Mutational analysis of a minibinder designed against MgrA

The target was the HTH-type transcriptional regulator MgrA from Breznakia.

Target sequence: MNWELIKKSEKLRADMQSAGMVIMQPFYEKHGMNYLKLAIISEAEENDNLTLNALSRSVSKATANMSVVVTHLVNDGYLKKVPSAYDGRVTYIQLTKKGKKLLEASHDYVVEKYSDIMDGDKELQDLIEASEAYLAKIAPYR

Starting binder sequence: SILEDLKEVKKDLERAKDKGGYILFFAAEDALNVAEVAKLMPGQDNKPEIEELIKILVYIAQNYPNFNQSQVKRALEILKKLVS

Predicted complex (target, then binder):
Amino acid sequence: MNWELIKKSEKLRADMQSAGMVIMQPFYEKHGMNYLKLAIISEAEENDNLTLNALSRSVSKATANMSVVVTHLVNDGYLKKVPSAYDGRVTYIQLTKKGKKLLEASHDYVVEKYSDIMDGDKELQDLIEASEAYLAKIAPYR
Amino acid sequence: SILEDLKEVKKDLERAKDKGGYILFFAAEDALNVAEVAKLMPGQDNKPEIEELIKILVYIAQNYPNFNQSQVKRALEILKKLVS
């Protein structure tokens, strides 16, 4: 283990994120989206009981106030707030039909782009396997 | 607060300006996320400047590892205005 190997891994992560931004930017511009908005919509698909507190209390170096973004997505019709039948203080954030259609469009866009770039699935499958092995080592620190 | 987040990303971008590379990329990405939220805040008076900032930060992140010092300097000028 040496610093040059660690540095190369950080550069690779940045390169991959930069390429992803290049690929996605036309979709973001067409739909009035950005990384954060689409990430929130995607999270709502994966979690049927996503709470506003889980999002609005998320403070990271990348996110200042998640609740502001959620409010705009609700106002634009991509999300809805649904009160819990069991606890009036709990509000769930769920996809609307418009949100689901947007997310499906993003999936179709990405599949088309990667199909144009890749020669089959092997490169992505190898990346997933190596990344999962790496994650198993660092997951205790997250 | 949004103001504290803007101050933090300005400081990170200032430090990253002279280092370049992946350090600049991550500083620009963090600043982009904060700027996108700042644009949405109620009563935001600096929307045109924030929109210019967002365009610059997108450009920096997409053209990594190649970057333009004048654009980084312009991004920092806007951030300085937003936090003053």
């Amino acid at each position: 283990m040496n610093w040059e190997l660690i540095k190369k891994s950080e550069k690779l992560r940045a390169d991959m994120q930069s390429a992803g931004m290049v690929i996605m930017q036309p979709f973001y511009e067409k739909h009035g989206m950005n990384y954060l908005k689409l990430a929130i919509i995607s999270e709502a698909e994966e979690n049927d009981n996503l709470t506003l507190n889980a999002l609005s209390r998320s403070v990271s170096k990348a996110t200042a106030n998640m609740s502001v973004v959620v409010t705009h997505l609700v106002n634009d019709g991509y999300l809805k707030k649904v009160p819990s039948a069991y606890d009036g203080r709990v509000t769930y954030i769920q996809l609307t039909k418009k949100g689901k259609k947007l997310l499906e469009a993003s999936h179709d866009y990405v599949v088309e782009k990667y199909s144009d770039i890749m020669d089959g699935d092997k490169e992505l499958q190898d990346l997933i396997e190596a990344s999962e092995a790496y994650l198993a080592k660092i997951a205790p620190y997250r | 607060s949004i103001l504290e987040d803007l101050k933090e990303v300005k400081k990170d971008l200032e430090r990253a300006k002279d280092k370049g590379g992946y350090i600049l990329f991550f500083a620009a990405e963090d600043a982009l996320n904060v700027a996108e939220v700042a644009k949405l805040m109620p009563g935001q008076d600096n929307k045109p400047e924030i929109e210019e900032l967002i365009k610059i930060l997108v450009y920096i992140a997409q053209n990594y590892p190649n970057f333009n010092q004048s654009q980084v300097k312009r991004a920092l000028e806007i951030l300085k205005k937003l936090v003053s």

All structures and changes in binding described here were predicted computationally, and none was measured.

(1) The first mutant had phenylalanine in place of Tyr22 and lysine in place of Glu29, both in the binder's second helix. In the parent, the best design so far, Tyr22 lay against target Lys7, Glu10 and Lys11, and Glu29 hydrogen-bonded to target Gln17. Predicted binding was essentially unchanged, and the parent was kept. Phe22 retained the same neighbors, while Lys29 only grazed target Gln17 and Met21. Neither the tyrosine hydroxyl nor the glutamate's hydrogen bond appeared essential.

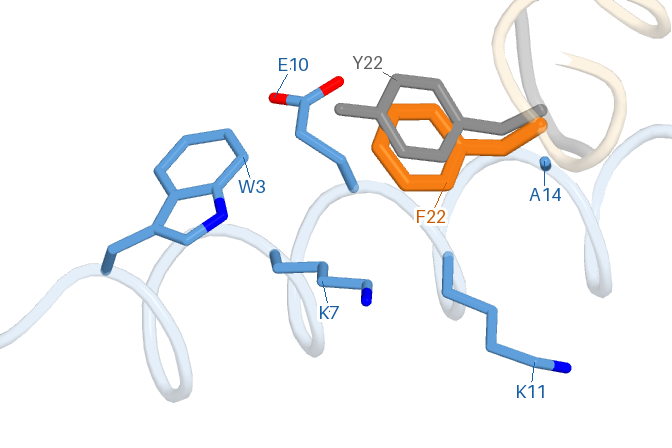
Phenylalanine in place of Tyr22 near target Lys7, Glu10 and Lys11, with the old side chain gray, the new one orange and target residues blue. In every panel, a dashed line is a polar contact in that particular model; only those that persist from model to model count as bonds in the text.

(2) Proline was put in place of Leu40, late in the binder's second helix. The leucine rested on target Val69 and His72 and made a backbone hydrogen bond with the histidine. The predicted effect was strongly negative, and the mutation was dropped. No reliable bound arrangement emerged. Proline lacks an amide hydrogen and cannot reach as far as leucine, so it probably disturbed both the helix and its hydrophobic contact.

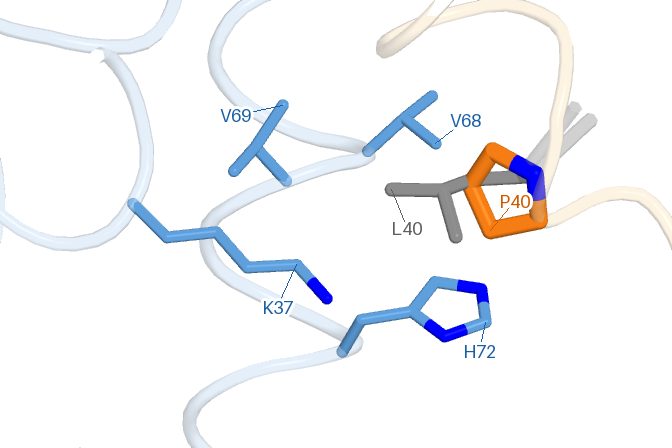
Proline in place of Leu40, overlaid on the parent's pose near target Val68, Val69 and His72.

(3) This mutant carried phenylalanine in place of the same Leu40 and tyrosine in place of Met41, a binder loop residue that touched target Val68. It was a poorer predicted binder and was set aside. Phe40 contacted target Lys37, Val68, Val69 and His72 but lacked the backbone hydrogen bond, and Tyr41 stayed on Val68. Elsewhere, binder Gln62 gained a hydrogen bond to target Gln25. Rigid rings may have fitted this patch less well than flexible aliphatic chains, although neither mutation could be blamed individually.

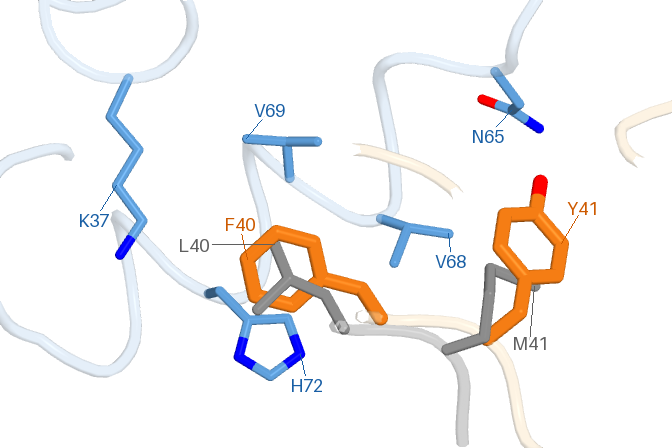
Phenylalanine in place of Leu40 and tyrosine in place of Met41, beside target Lys37, Val68, Val69 and His72.

(4) Lysine in place of Leu40 was combined with arginine in place of Tyr64. The leucine covered target Val69 and His72, while the tyrosine, in a loop after the binder's third helix, lay over target Ala14, Asp15 and Ser18 and hydrogen-bonded to Asp15. The pair was predicted to weaken binding greatly and was not retained. The binder could no longer be placed with confidence. Putting charges at two largely nonpolar contacts probably carried a desolvation cost, but the share of each was unknown.

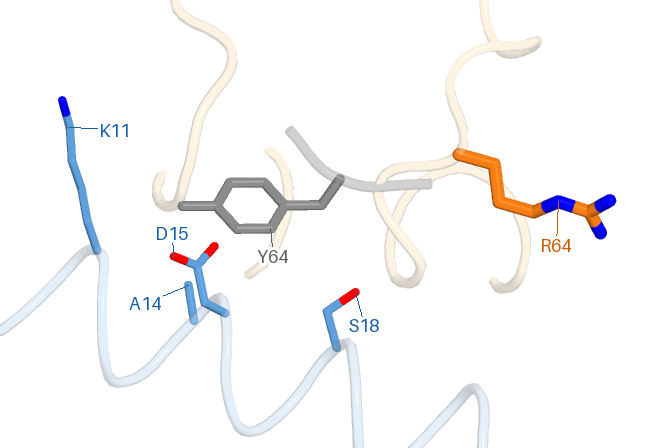
Arginine in place of Tyr64, overlaid on the parent's pose near target Ala14, Asp15 and Ser18.

(5) Glutamate was introduced in place of Leu32, a residue of the binder's second helix that only brushed target Met21. The mutant was expected to be a weaker binder, so the parent stood. Glu32 was just as peripheral, but binder Tyr64 lost its hydrogen bond to target Asp15. The direct contacts did not explain the result; the leucine may have supported the binder's own fold.

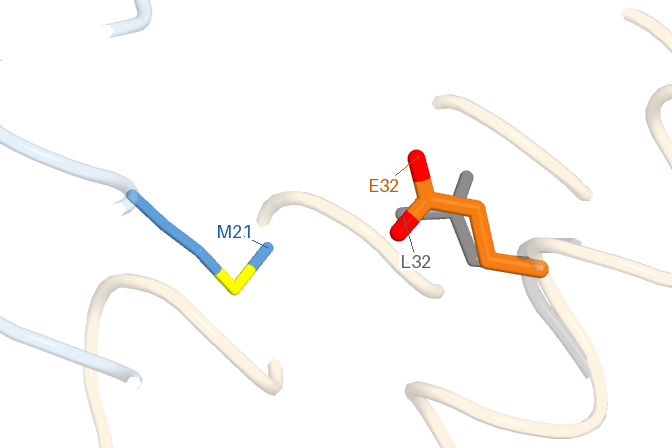
Glutamate in place of Leu32, near target Met21.

(6) The next mutant had tryptophan in place of Phe25, whose ring extended from the binder's second helix onto target Ala14, Gln17, Ser18 and Met21. The predicted effect was negative, and phenylalanine stayed. Trp25 kept the other contacts but lost Met21, and binder Glu29 no longer hydrogen-bonded to target Gln17. The larger indole apparently could not sit as the phenyl ring had.

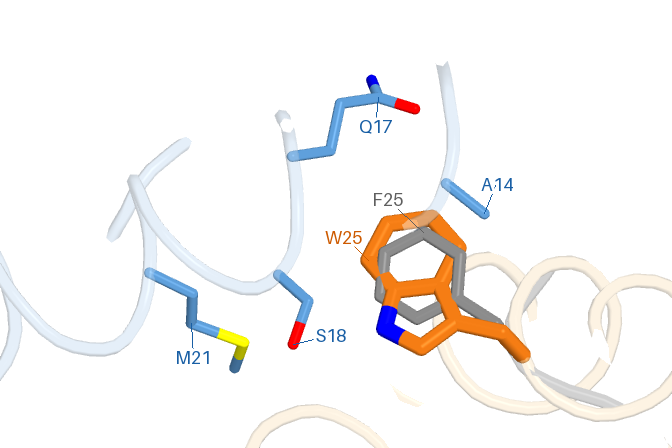
Tryptophan in place of Phe25, among target Ala14, Gln17, Ser18 and Met21.

(7) Isoleucine in place of Val58, in the binder's third helix, was paired with tryptophan in place of Tyr64. The valine scarcely reached target Gln25, and the tyrosine contacted target Ala14, Asp15 and Ser18. The mutant was predicted to bind about as well as the parent, which was kept. Ile58 settled against Gln25, and Trp64 preserved the Ser18 contact and a hydrogen bond to Asp15 but no longer lay over Ala14. Binder Glu29 moved against target Gln17, while binder Tyr22 left target Lys11. These gains and losses may have canceled.

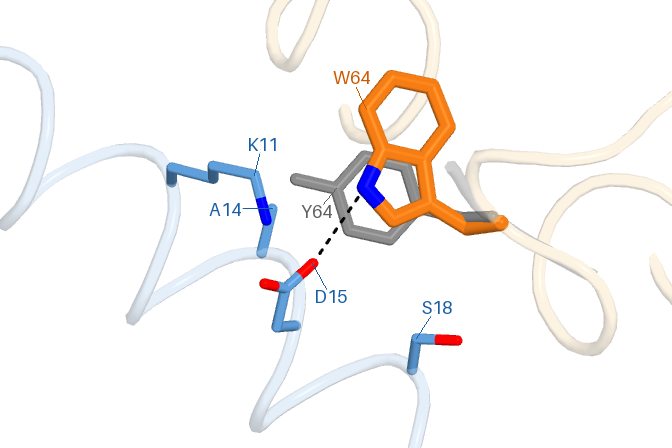
Tryptophan in place of Tyr64, near target Ala14, Asp15 and Ser18.

(8) This mutant had leucine in place of Phe25 and histidine in place of Asn33, both in the binder's second helix. The phenylalanine spanned target Ala14, Gln17, Ser18 and Met21, whereas the asparagine made only glancing contact with target Tyr35. It was a far poorer predicted binder and was discarded. Its position on the target was uncertain. Loss of the ring was a plausible cause, though the histidine could also have contributed.

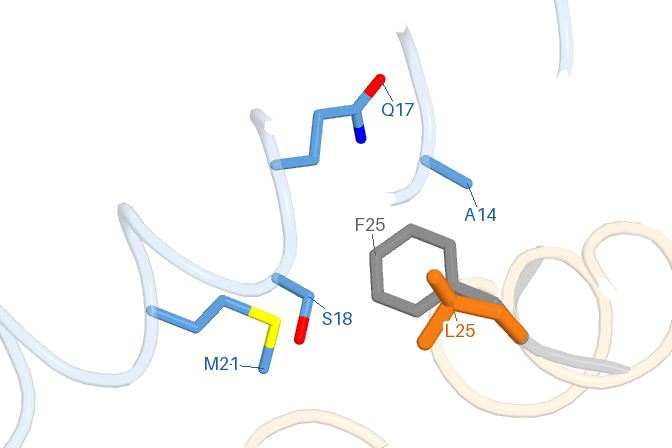
Leucine in place of Phe25, overlaid on the parent's pose near target Ala14, Gln17, Ser18 and Met21.

(9) Methionine was put in place of Gln62, which lay in the binder's third helix against target Val22 and Gln25. The mutation was predicted to strengthen binding, and this mutant became the parent. Met62 kept both contacts and added target Met21, while binder Val37 gained a contact with target Thr63. A flexible nonpolar chain probably suited the hydrophobic surface of Met21 and Val22 better than an amide did.

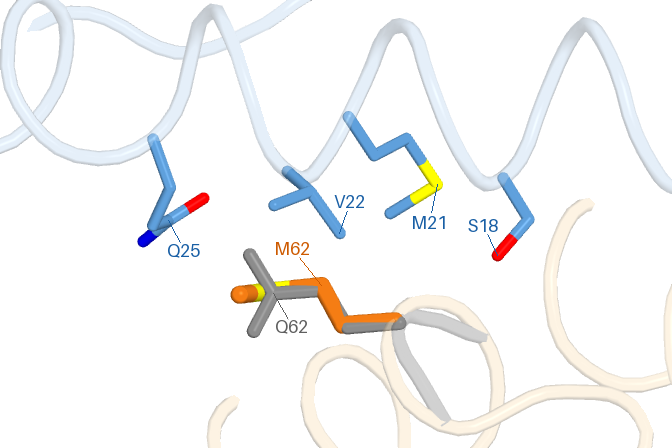
Methionine in place of Gln62, beside target Met21, Val22 and Gln25.

(10) Arginine in place of Phe25 was tested together with glutamine in place of Met62, a reversion. The binder's phenylalanine covered the target helix around Ala14 and Ser18, and its methionine touched target Met21, Val22 and Gln25. The pair was predicted to weaken binding severely and was rejected. No dependable model of the complex was obtained. The reversion alone would merely have restored the starting design, which suggested that a charged side chain was poorly tolerated at position 25.

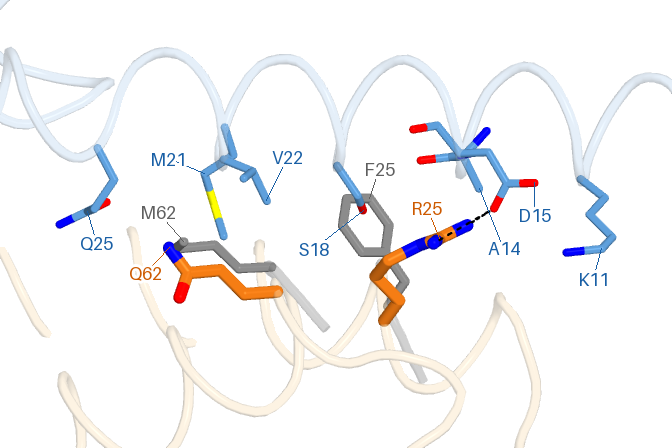
Arginine in place of Phe25 and glutamine in place of Met62, with target Ala14, Ser18, Met21, Val22 and Gln25.

(11) Tyrosine was introduced in place of Phe26, a residue of the binder's second helix that leaned on target Arg13 and Ala14. A weaker binder was expected, and the parent was retained. Tyr26 kept those contacts and added hydrogen bonds to target Arg13 and to the backbone of target Glu10 and Ala14. Binder Val37 shifted from target Thr63 to Asn65. The new bonds may not have repaid the cost of taking a hydroxyl out of water, but the contacts alone did not account for the loss.

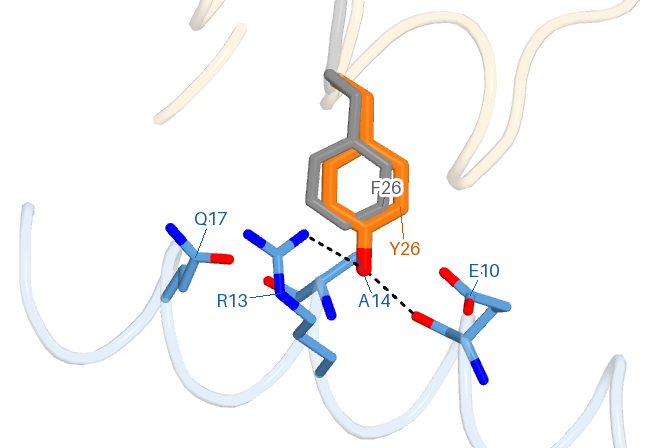
Tyrosine in place of Phe26, near target Glu10, Arg13 and Ala14.

(12) This mutant carried methionine in place of Glu36 and, again, glutamine in place of Met62. The glutamate, in the binder's second helix, touched and hydrogen-bonded to target Asn34, while Met62 contacted target Met21, Val22 and Gln25. The predicted effect was large and negative, and neither mutation was kept. Met36 still touched Asn34 but lacked the hydrogen bond. Gln62 stayed on Val22 and hydrogen-bonded to Gln25 but lost Met21. The decline exceeded that expected from the reversion alone, suggesting that the polar contact with Asn34 mattered too.

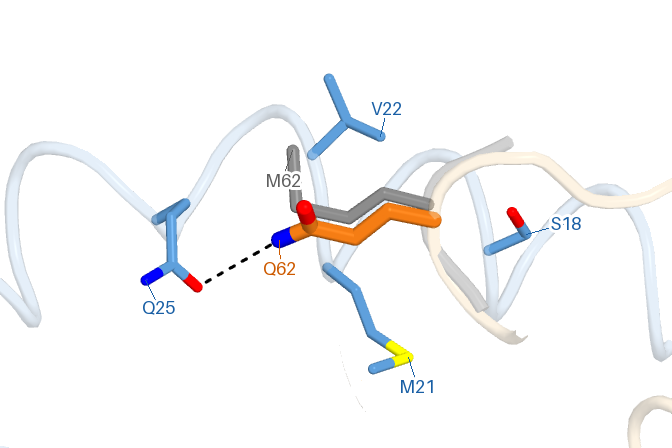
Glutamine in place of Met62, beside target Met21, Val22 and Gln25.

(13) Phenylalanine in place of Tyr22 was combined with lysine in place of Pro65. In this parent the tyrosine lay against target Glu10 and Lys11, and the proline, in a binder loop, had no persistent target contact. The predicted effect was neutral, so the parent remained. Phe22 kept both contacts, and Lys65 formed a salt bridge with target Asp15. Binder Met62 gained a backbone hydrogen bond with target Ser18, while binder Val37 lost target Thr63. The salt bridge may have been worth little because water competes for exposed charges.

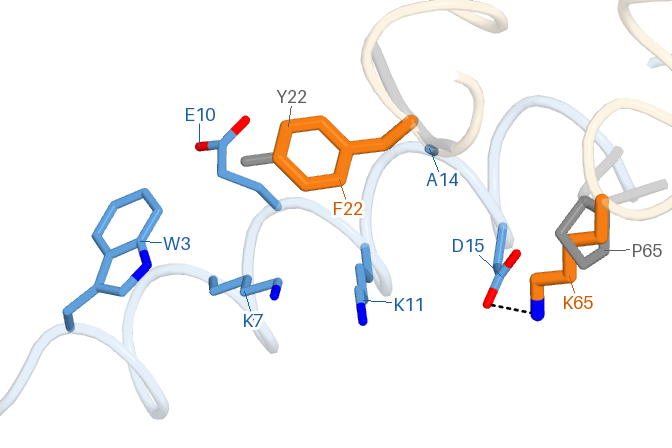
Phenylalanine in place of Tyr22 and lysine in place of Pro65, near target Glu10, Lys11 and Asp15.

(14) The binder's second helix received aspartate in place of Asn33 and isoleucine in place of Val37. The asparagine skimmed target Tyr35, and the valine touched target Thr63. The mutant was neither a better nor a poorer predicted binder and was not adopted. Asp33 made no lasting contact, whereas Ile37 met target Leu36 and Asn65. Binder Asp5 gained a hydrogen bond to target Asn65, but binder Met41 lost contact with that residue, as did binder Phe25 with target Met21. Contacts seemed to have been redistributed without net benefit.

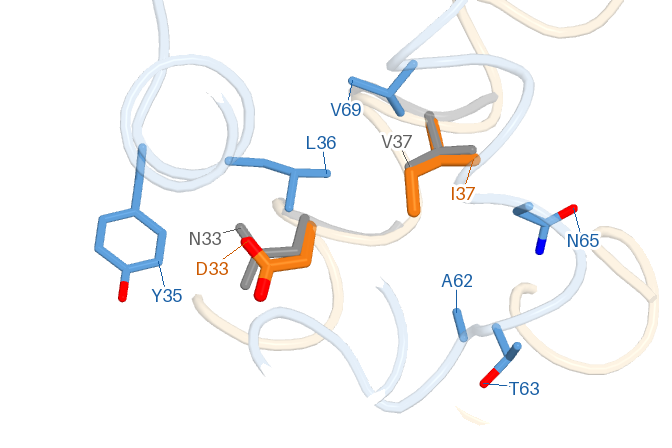
Isoleucine in place of Val37 and aspartate in place of Asn33, near target Tyr35, Leu36, Thr63 and Asn65.

(15) Leucine in place of Phe25 was then examined alone, removing the binder ring that lay across target Ala14, Gln17, Ser18 and Met21. It was predicted to weaken binding and was dropped. Leu25 reached only Ala14. Binder Tyr22 and Phe26 picked up target Ala14 and Gln17, respectively, but binder Val37 lost target Thr63 and binder Met41 lost target Asn65. Hydrophobicity alone was apparently insufficient here, and the size and flat shape of the phenyl ring probably mattered.

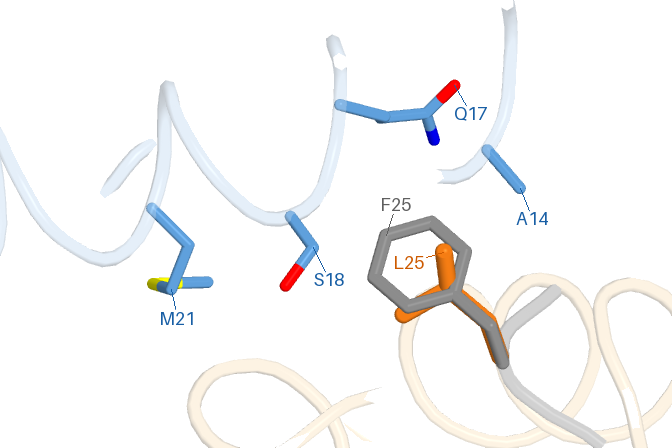
Leucine in place of Phe25, among target Ala14, Gln17, Ser18 and Met21.

(16) This mutant had phenylalanine in place of Glu29 and lysine in place of Pro65. The binder's glutamate hydrogen-bonded to target Gln17, and its proline made no stable contact. The mutant was expected to be a stronger binder and replaced the parent. Phe29 nestled against target Gln17, Met21 and Tyr35. Lys65 formed a salt bridge with target Asp15 but also came close to the like charge of target Lys11. The ring's added nonpolar contact was a plausible source of the gain, since Lys65 had appeared in the neutral mutant 13, but neither mutation was tested alone.

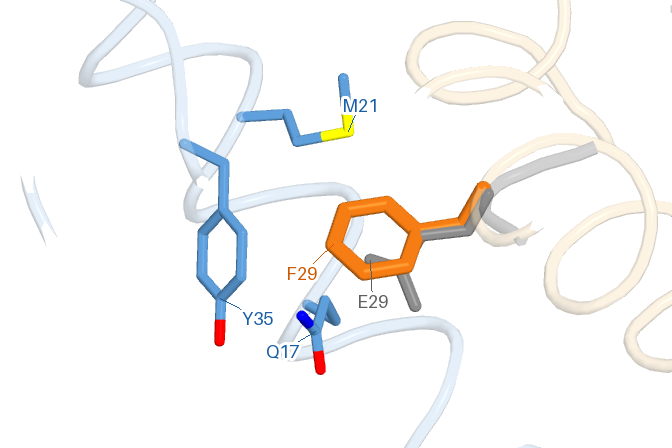
Phenylalanine in place of Glu29, beside target Gln17, Met21 and Tyr35.

Mutant 16 was the best design overall, with a confidently modelled interface and stronger predicted binding than the starting design. It carried phenylalanine in place of Glu29, methionine in place of Gln62 and lysine in place of Pro65.

Final binder sequence: SILEDLKEVKKDLERAKDKGGYILFFAAFDALNVAEVAKLMPGQDNKPEIEELIKILVYIAMNYKNFNQSQVKRALEILKKLVS

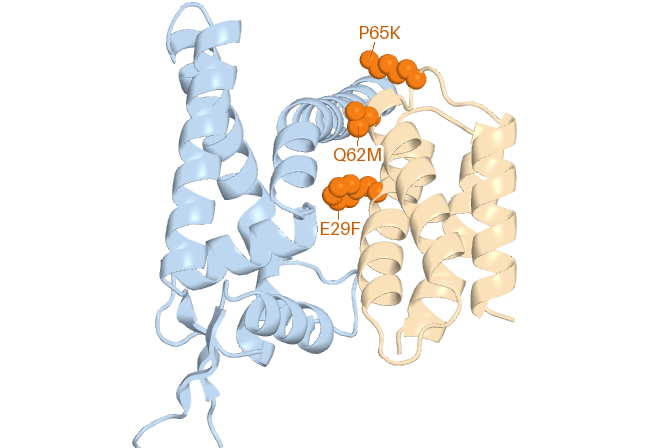
The whole final complex, with the target pale blue, the binder pale orange and the side chains that differ from the start as orange spheres.

The predictions favored well-fitted nonpolar side chains along the target helix from Lys7 to Gln25. On the binder, phenylalanine was preferred at position 25, over target Ala14, Gln17 and Ser18, and at position 26, against target Arg13 and Ala14. Methionine at 62 and phenylalanine at 29 both reached target Met21, although only the methionine's benefit was isolated. Either tyrosine or phenylalanine appeared acceptable at binder position 22, and an aromatic residue able to hydrogen-bond to target Asp15 suited position 64. Lysine at 65 was compatible but of unproven value. At the other end of the interface, the predictions favored keeping binder Glu36 for its hydrogen bond to target Asn34, and binder Leu40 and Met41 against target Val68, Val69 and His72.

The predictions argued against a larger or smaller side chain at binder position 25, a hydroxyl at 26, glutamate at 32 and proline at 40. Evidence from double mutants also disfavored arginine at 25, paired aromatic rings at 40 and 41, and paired positive charges at 40 and 64. Extra hydrogen bonds or salt bridges did not reliably improve predicted binding, whereas both successful mutants extended nonpolar contact around target Met21.